The starting design was a 64-residue minibinder, modelled with its four-stranded sheet lying against the helices and glycine-rich loops of its target, a coenzyme Q-binding protein COQ10 START domain-containing protein from Actinomycetes. All structures and binding effects described here were computed, and none should be taken as an experimental result.

The target sequence: MSTLEKHVDVGVPIAKAWDSLHRMEDYPRFVEGVRDARTEAGRRAHLDVEAGGRSREIEAEVSDHEDERVMEWHTTGAPELTGSFSLQPLDQNHTRVRTRIEYDPDTLREAFGGPKGFAQANAIERLVGSDLAHLKDYLEQGR

The starting binder: SIEEDLERVKEILKEVSKKGPVFFLTIELDGDEYFVVKDAVEGVYVVVYEDENGDQQEVEFPIQ

Here is the predicted structure of the unmutated complex.
Amino acid sequence: MSTLEKHVDVGVPIAKAWDSLHRMEDYPRFVEGVRDARTEAGRRAHLDVEAGGRSREIEAEVSDHEDERVMEWHTTGAPELTGSFSLQPLDQNHTRVRTRIEYDPDTLREAFGGPKGFAQANAIERLVGSDLAHLKDYLEQGR
Amino acid sequence: SIEEDLERVKEILKEVSKKGPVFFLTIELDGDEYFVVKDAVEGVYVVVYEDENGDQQEVEFPIQ
């Protein structure tokens, strides 16, 4: 089991960032490889993901800890992924969005391919960093 | 050779649409694998491969 943690600072108030993260149907607009996303009552997401030349339907459950501004999620099948978004106000108009992802390297490679060892970890870190940069642009554009 | 393969990978990347894989793109040339990751922050493709000694190497190509 491997763990990744990254953050991005966005120029929007924390309430806006929180609300936008819960609009999971918008994730295809900034998460590369997510072609479509559907939700059930904001607690379950169904994602059509394409990566490594492979297509997967991924289901995830979402648990909110609103007082702490933490949105936890985990997949309910393969590949097994667990993670969270944690929001921290930097000031009235700036928010730090921190993501933490736990993944099994072997099952992730079985699902989507890719390199082994440190190369896999580095590639995932670059991908998540790119997605966070896209999230920043999306949030700041949409206000 | 690896140099020739990397030039071919570069040409393939010019032709690949954005609908490709998000985690990795795997390009296989003559039995050798080249893994490509898009780094949008740095504006590059990062190509990961094994050299002739079996050592893992990375090379970057500008996206634009």

The binder's F23 lay against target A51, while F24 and F35 met the target loop around G114. Binder V37 and Q56 rested on a target helix, whose R126 formed salt bridges with binder D39 and E58. Each design was built on the best one so far, the baseline, and compared with it.

The first design made the change F23L, at the loop residue touching target A51. Predicted affinity stayed about the same, and the baseline stood. Leucine settled against target E32 and G33 instead, suggesting that an aromatic ring was dispensable here.

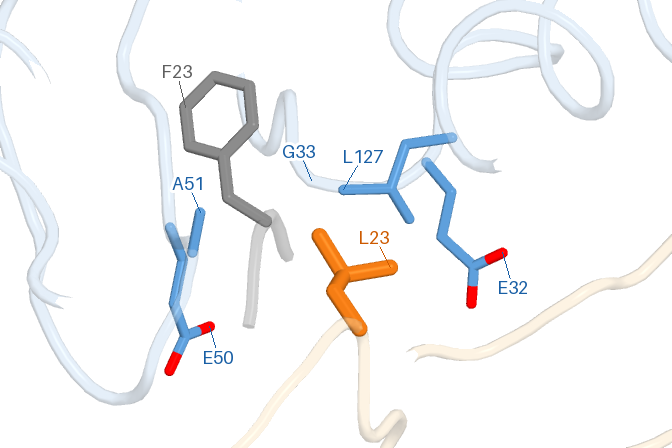
F23L beside target E32, G33 and A51, with the old side chain gray, the new one orange and target residues blue. Throughout, dashed lines are the polar contacts of just the one model drawn; some don't hold up in repeat predictions, and the text doesn't count them.

V22N+F24M changed a loop valine that grazed target E32 and the first-strand phenylalanine lying on target G114. The pair was expected neither to help nor to hurt, and was set aside. M24 made a backbone hydrogen bond with target G52, while N22 had no lasting partner. Binder K38 and A40 lost their bonds to target E32 and S130, perhaps cancelling the gain.

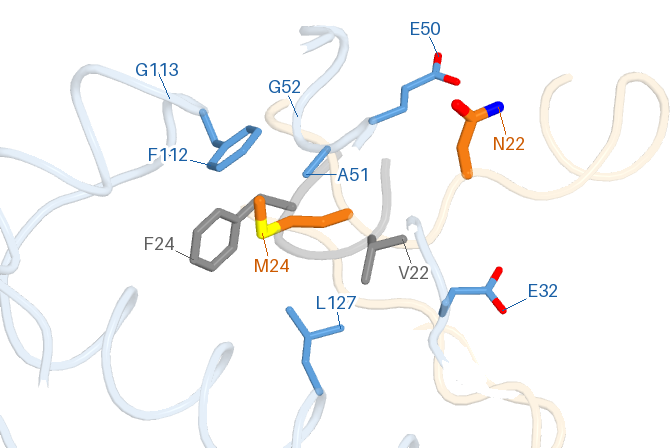
V22N+F24M near target E32, G52 and F112.

F24Y added a hydroxyl to the ring that lay on target G114. Predicted affinity increased, and this became the baseline. The tyrosine nestled among target A51, G52, F112, G113, G114 and L127, pairing backbones with G52 and hydrogen-bonding to the backbone of G113. Glycine-rich loops leave their backbone accessible, which probably gave the hydroxyl an anchor.

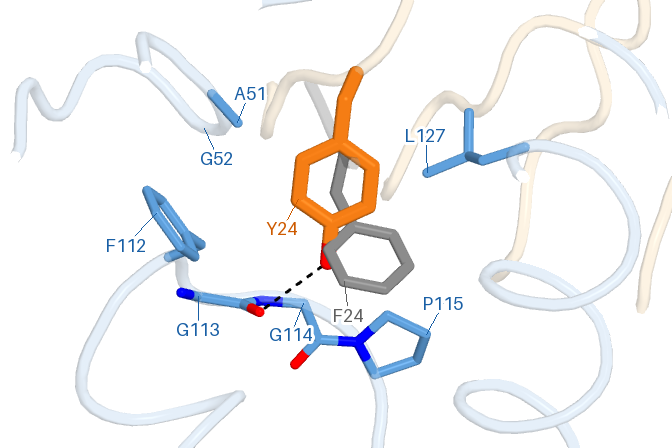
F24Y among target A51, G52, F112, G113 and L127.

Next came F23A+V48Y. F23 by now touched target E32, G33, E50 and A51, while V48, on the third strand, scarcely reached target P115 and A119. The design was predicted to bind more tightly, and both changes were carried forward. A23 hydrogen-bonded through its backbone to target E32. Y48 lay across target P115, A119, N122 and A123 and hydrogen-bonded to N122 and R126. Filling that gap plausibly helped, although neither change was tested alone.

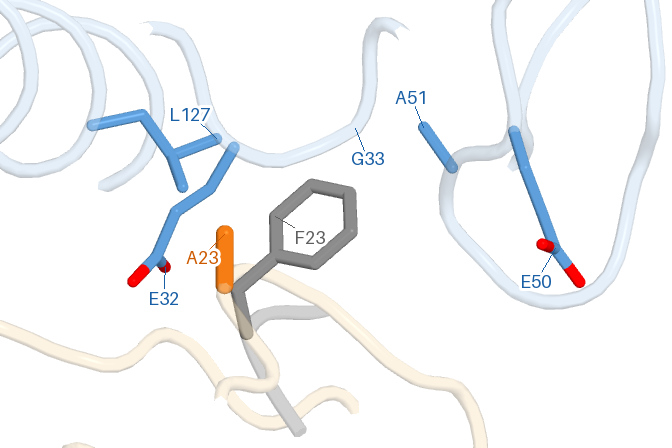
F23A beside target E32, G33, E50 and A51.

V37Y+D39N altered the second strand, where valine sat on target A123 and L127 and aspartate paired with target R126. Predicted affinity decreased sharply. The binder could not be placed reliably, so there were no contacts to interpret; crowding against the helix and loss of the charge were both possible causes.

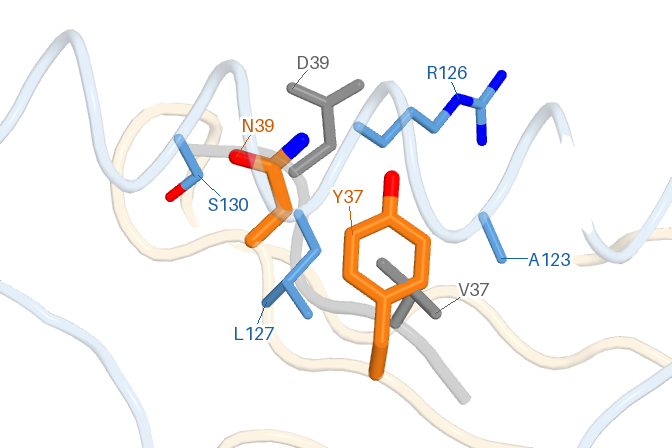
V37Y+D39N with target A123, R126 and L127.

Y24R+Y48R replaced the tyrosine between target G52 and F112 and the one bonded to target N122 and R126. This was predicted to diminish binding greatly, and no trustworthy arrangement of the complex emerged. Flexible, positive side chains may have been poorly suited to these largely uncharged patches, especially close to target R126.

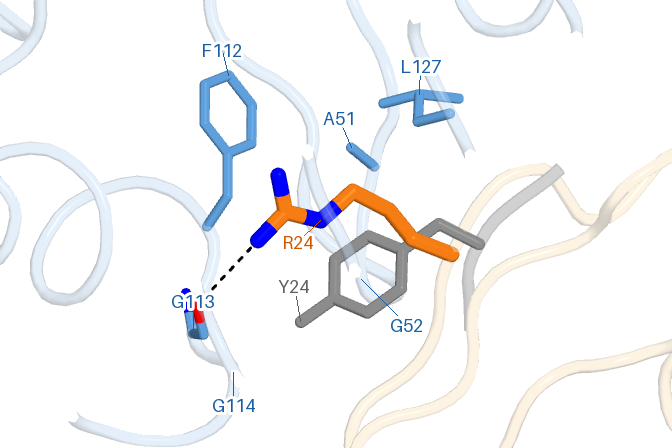
Y24R with target G52, F112 and L127.

In F35N+A40Q, the old residues were a second-strand ring on target G114 and P115 and a loop alanine on target S130. The design was predicted to bind more weakly. N35 kept the same neighbours and Q40 added a hydrogen bond to target H134, but binder Y24 left target F112 and binder E58 lost its salt bridge. A small amide may have covered the target proline less well than a ring.

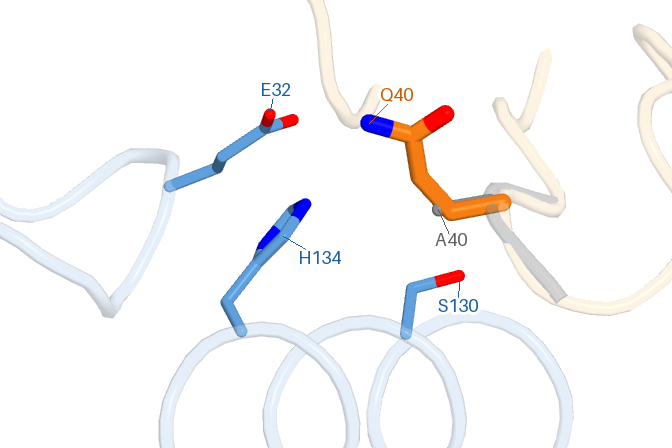
A40Q beside target S130 and H134.

V41L+Y48F enlarged a loop valine that skimmed target G129, S130 and A133, and removed the hydroxyl from the tyrosine bonded to target N122 and R126. Predicted affinity decreased. L41 reached target G129 and A133, and F48 preserved the ring's packing but lost its hydrogen bonds. That pointed to a role for the hydroxyl, though the leucine could have contributed to the decline.

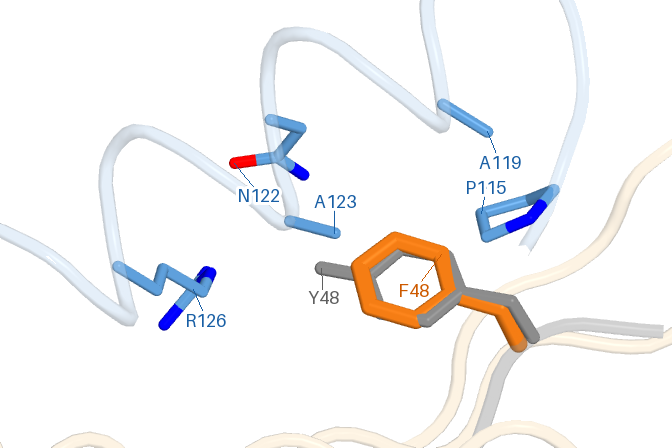
Y48F against target P115, A119, N122 and R126.

A40S+E60G changed the alanine on target S130 and a fourth-strand glutamate that had come to pair with target R126. Predicted binding hardly moved, and the baseline stayed. S40 gained a hydrogen bond to target H134, while G60 gave up the salt bridge. Either the effects balanced or neither mattered much.

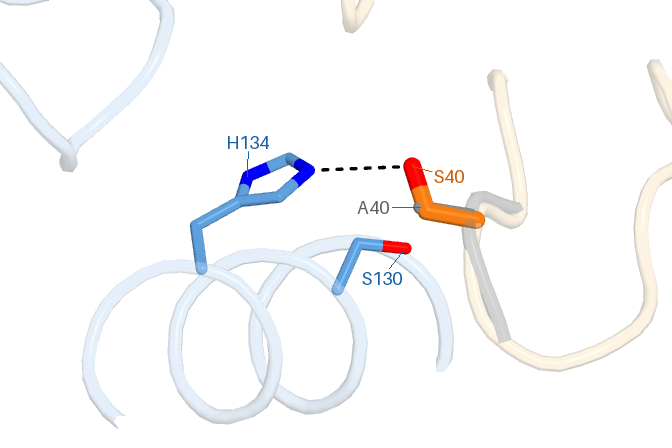
A40S beside target S130 and H134.

Y24M+V46Y replaced the tyrosine bonded to the backbone of target G52, F112 and G114, along with a third-strand valine against target R126. Together they were expected to hurt. Methionine retained some packing but none of those bonds. Y46 hydrogen-bonded to target R126, yet binder D39, Y48 and E60 each lost contacts nearby, so disruption at either site could have been responsible.

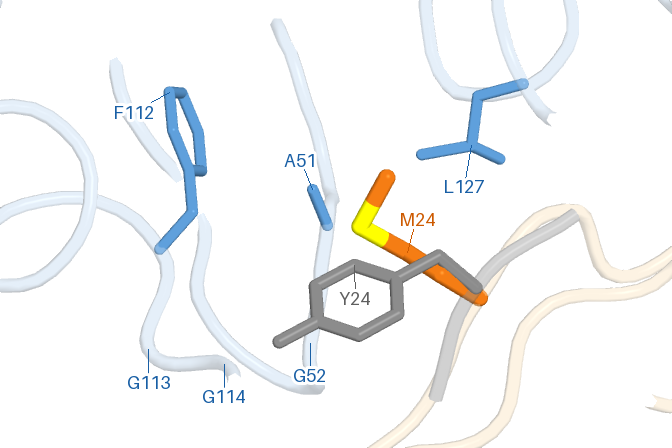
Y24M among target A51, G52, F112 and L127.

E60Q neutralised a glutamate that formed a salt bridge with target R126. Predicted affinity was essentially unchanged, and the change was not kept. Glutamine only brushed the arginine. This bridge appeared expendable, perhaps because binder D39 and E58 already supplied negative charge.

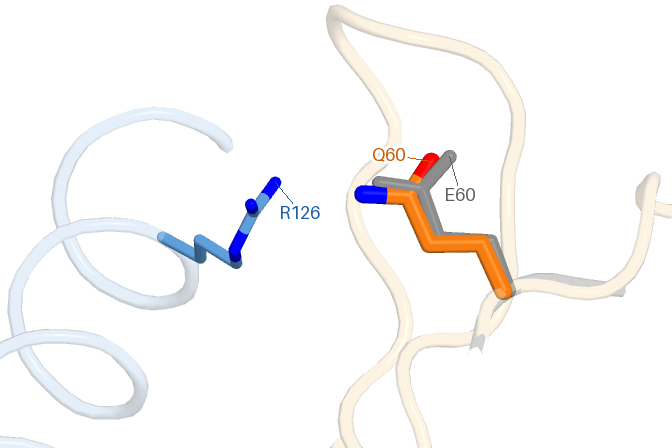
E60Q next to target R126.

F35L+Y48M exchanged the two rings flanking target P115 for aliphatic side chains. The design was predicted to bind far more weakly. With no dependable model of the complex, the cause stayed uncertain, but hydrophobicity alone seemed insufficient at this pair of positions.

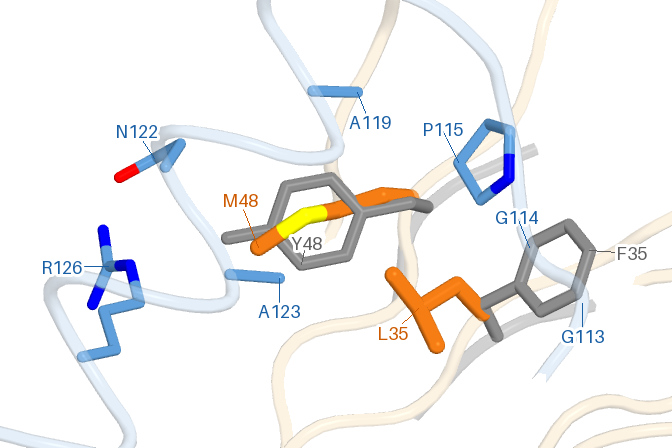
F35L+Y48M with target G114, P115, A119 and N122.

A23P+Y24S changed the alanine on target E32 and the tyrosine spanning target G52, F112 and L127. The pair was predicted to boost binding and became the baseline. P23 stayed on target E32, and S24 touched target L127 and hydrogen-bonded to the backbone of G52. Binder T26 now paired backbones with target G52, and binder F35 extended its contacts to target G52 and G113. A small residue following a stiffer loop may have let the strand approach more closely, though the two effects were not separated.

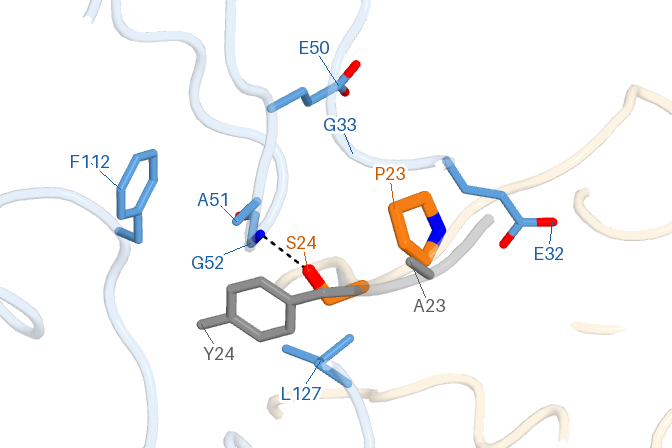
A23P+Y24S near target E32, G52, F112 and L127.

S24N+E60D enlarged the serine bonded to target G52 and shortened the glutamate paired with target R126. A large decrease in predicted affinity followed. N24 still bonded to target G52, but binder T26 lost its backbone pairing there, binder F35 drew away from that glycine, and D60 made no salt bridge. Since losing that bridge had been tolerated before, asparagine disturbing the close fit was the likelier cause.

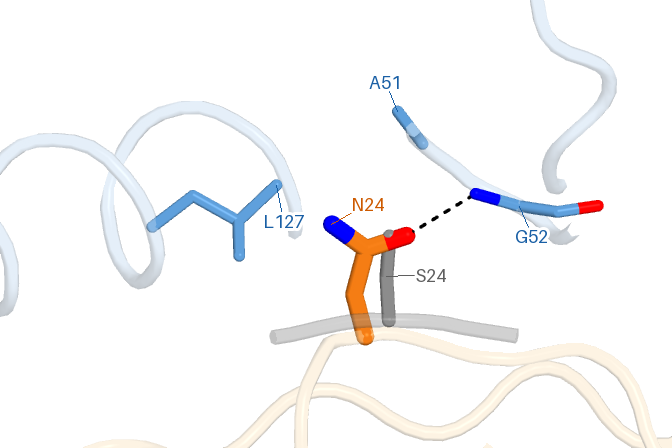
S24N beside target A51, G52 and L127.

L25Y+E58H involved a first-strand leucine at the fringe of target G52 and G53 and a fourth-strand glutamate paired with target R126. These changes were expected to hurt. Y25 remained peripheral and H58 hardly reached the arginine, while binder T26 lost its backbone pairing and binder Y48 its bond to target R126. A loosened network around the arginine may have been part of the reason.

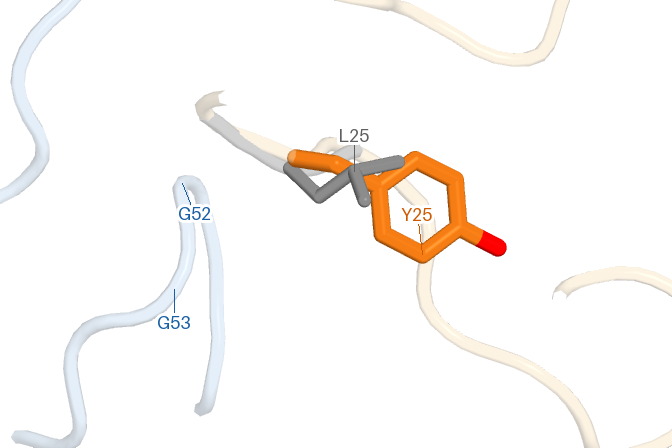
L25Y near target G52 and G53.

D39Q+Q56W replaced another acidic partner of target R126 and a fourth-strand glutamine on target A119. Predicted affinity decreased steeply. Tryptophan added contact with target P115, but Q39 touched the arginine without a salt bridge; binder E60 lost its bridge too, and T26 its backbone pairing. The missing charge, displacement by the bulky ring, or both could have explained it.

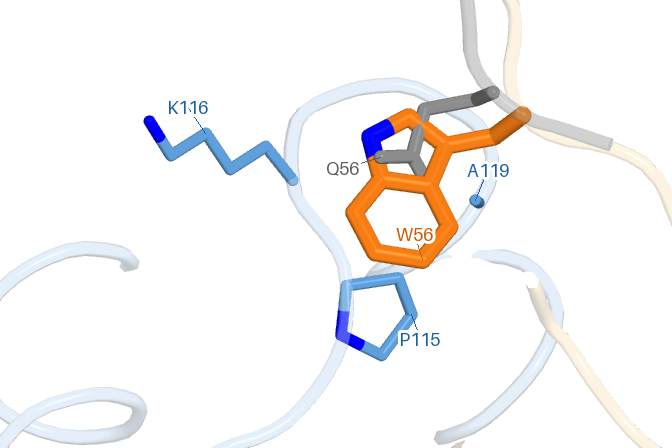
Q56W beside target P115, K116 and A119.

P23F+T26I changed the proline on target E32 and the first-strand threonine that held target G52 through both backbone and side chain. The result was predicted to bind much more weakly. F23 touched target E32, G33 and E50, while I26 merely leaned on target G52. Losing the threonine's hydrogen bonds was a plausible cause, as was a more flexible loop.

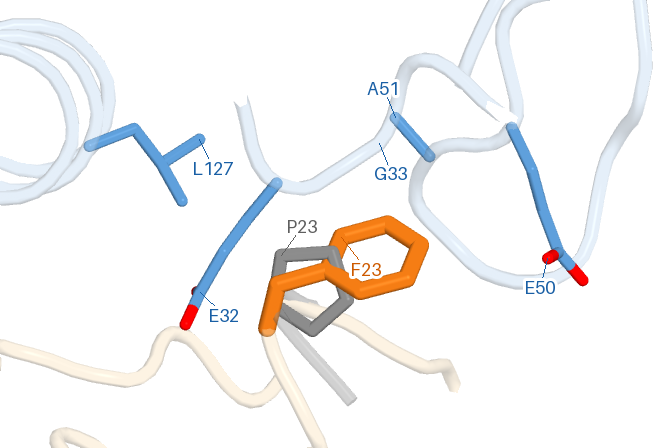
P23F beside target E32, G33 and E50.

K38Y+Y48S replaced a second-strand lysine bonded to target E32 and S130 and the tyrosine stretching from target P115 to R126. This was predicted to diminish binding. Y38 made only glancing contact, S48 reached just target P115, and binder T26 again lost its backbone pairing. The lost salt bridge and the uncovered helix may both have mattered.

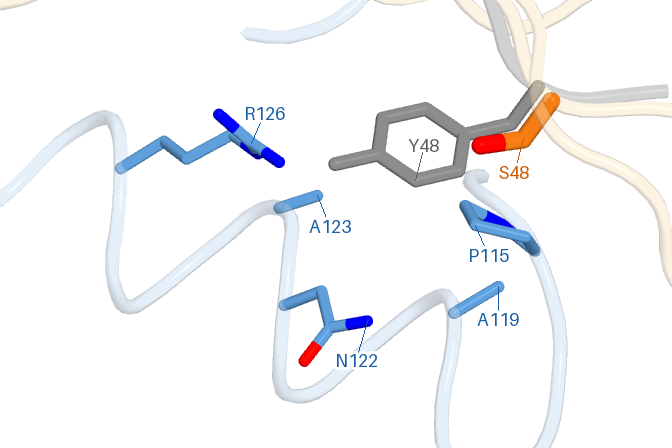
Y48S with target P115, A119, N122 and R126.

The best design overall was therefore the one produced by A23P+Y24S. It differed from the start by F23P+F24S+V48Y and was predicted to bind far more tightly, with a confidently modelled interface.

Its sequence: SIEEDLERVKEILKEVSKKGPVPSLTIELDGDEYFVVKDAVEGVYVVYYEDENGDQQEVEFPIQ

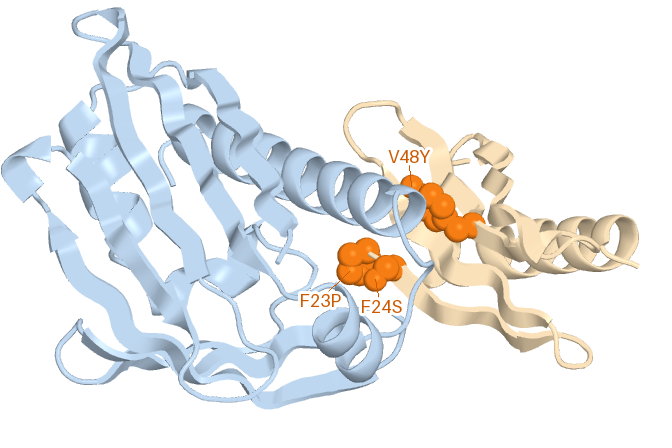
The final complex, with the target pale blue, the binder pale orange and the side chains of F23P+F24S+V48Y as orange spheres.

For this target, the predictions favored a first strand hydrogen-bonded closely to target G52, with proline at binder position 23, serine at 24 and threonine at 26. Tyrosine at 24 offered another way to engage the target's loops. They also favored rings around target P115: phenylalanine at binder position 35 and tyrosine at 48, whose hydroxyl could reach target N122 and R126. Elsewhere, the preferred binder kept a compact V37 against the helix, acidic D39 and E58 facing target R126, and K38 facing target E32, while the charge at position 60 was dispensable.

The predictions disfavored designs that removed the rings at 35 and 48, put arginine at 24 and 48, neutralised 39 or 58, or broke the backbone pairing with target G52. Because most changes came in pairs, these preferences were firmer for the combinations than for any single position.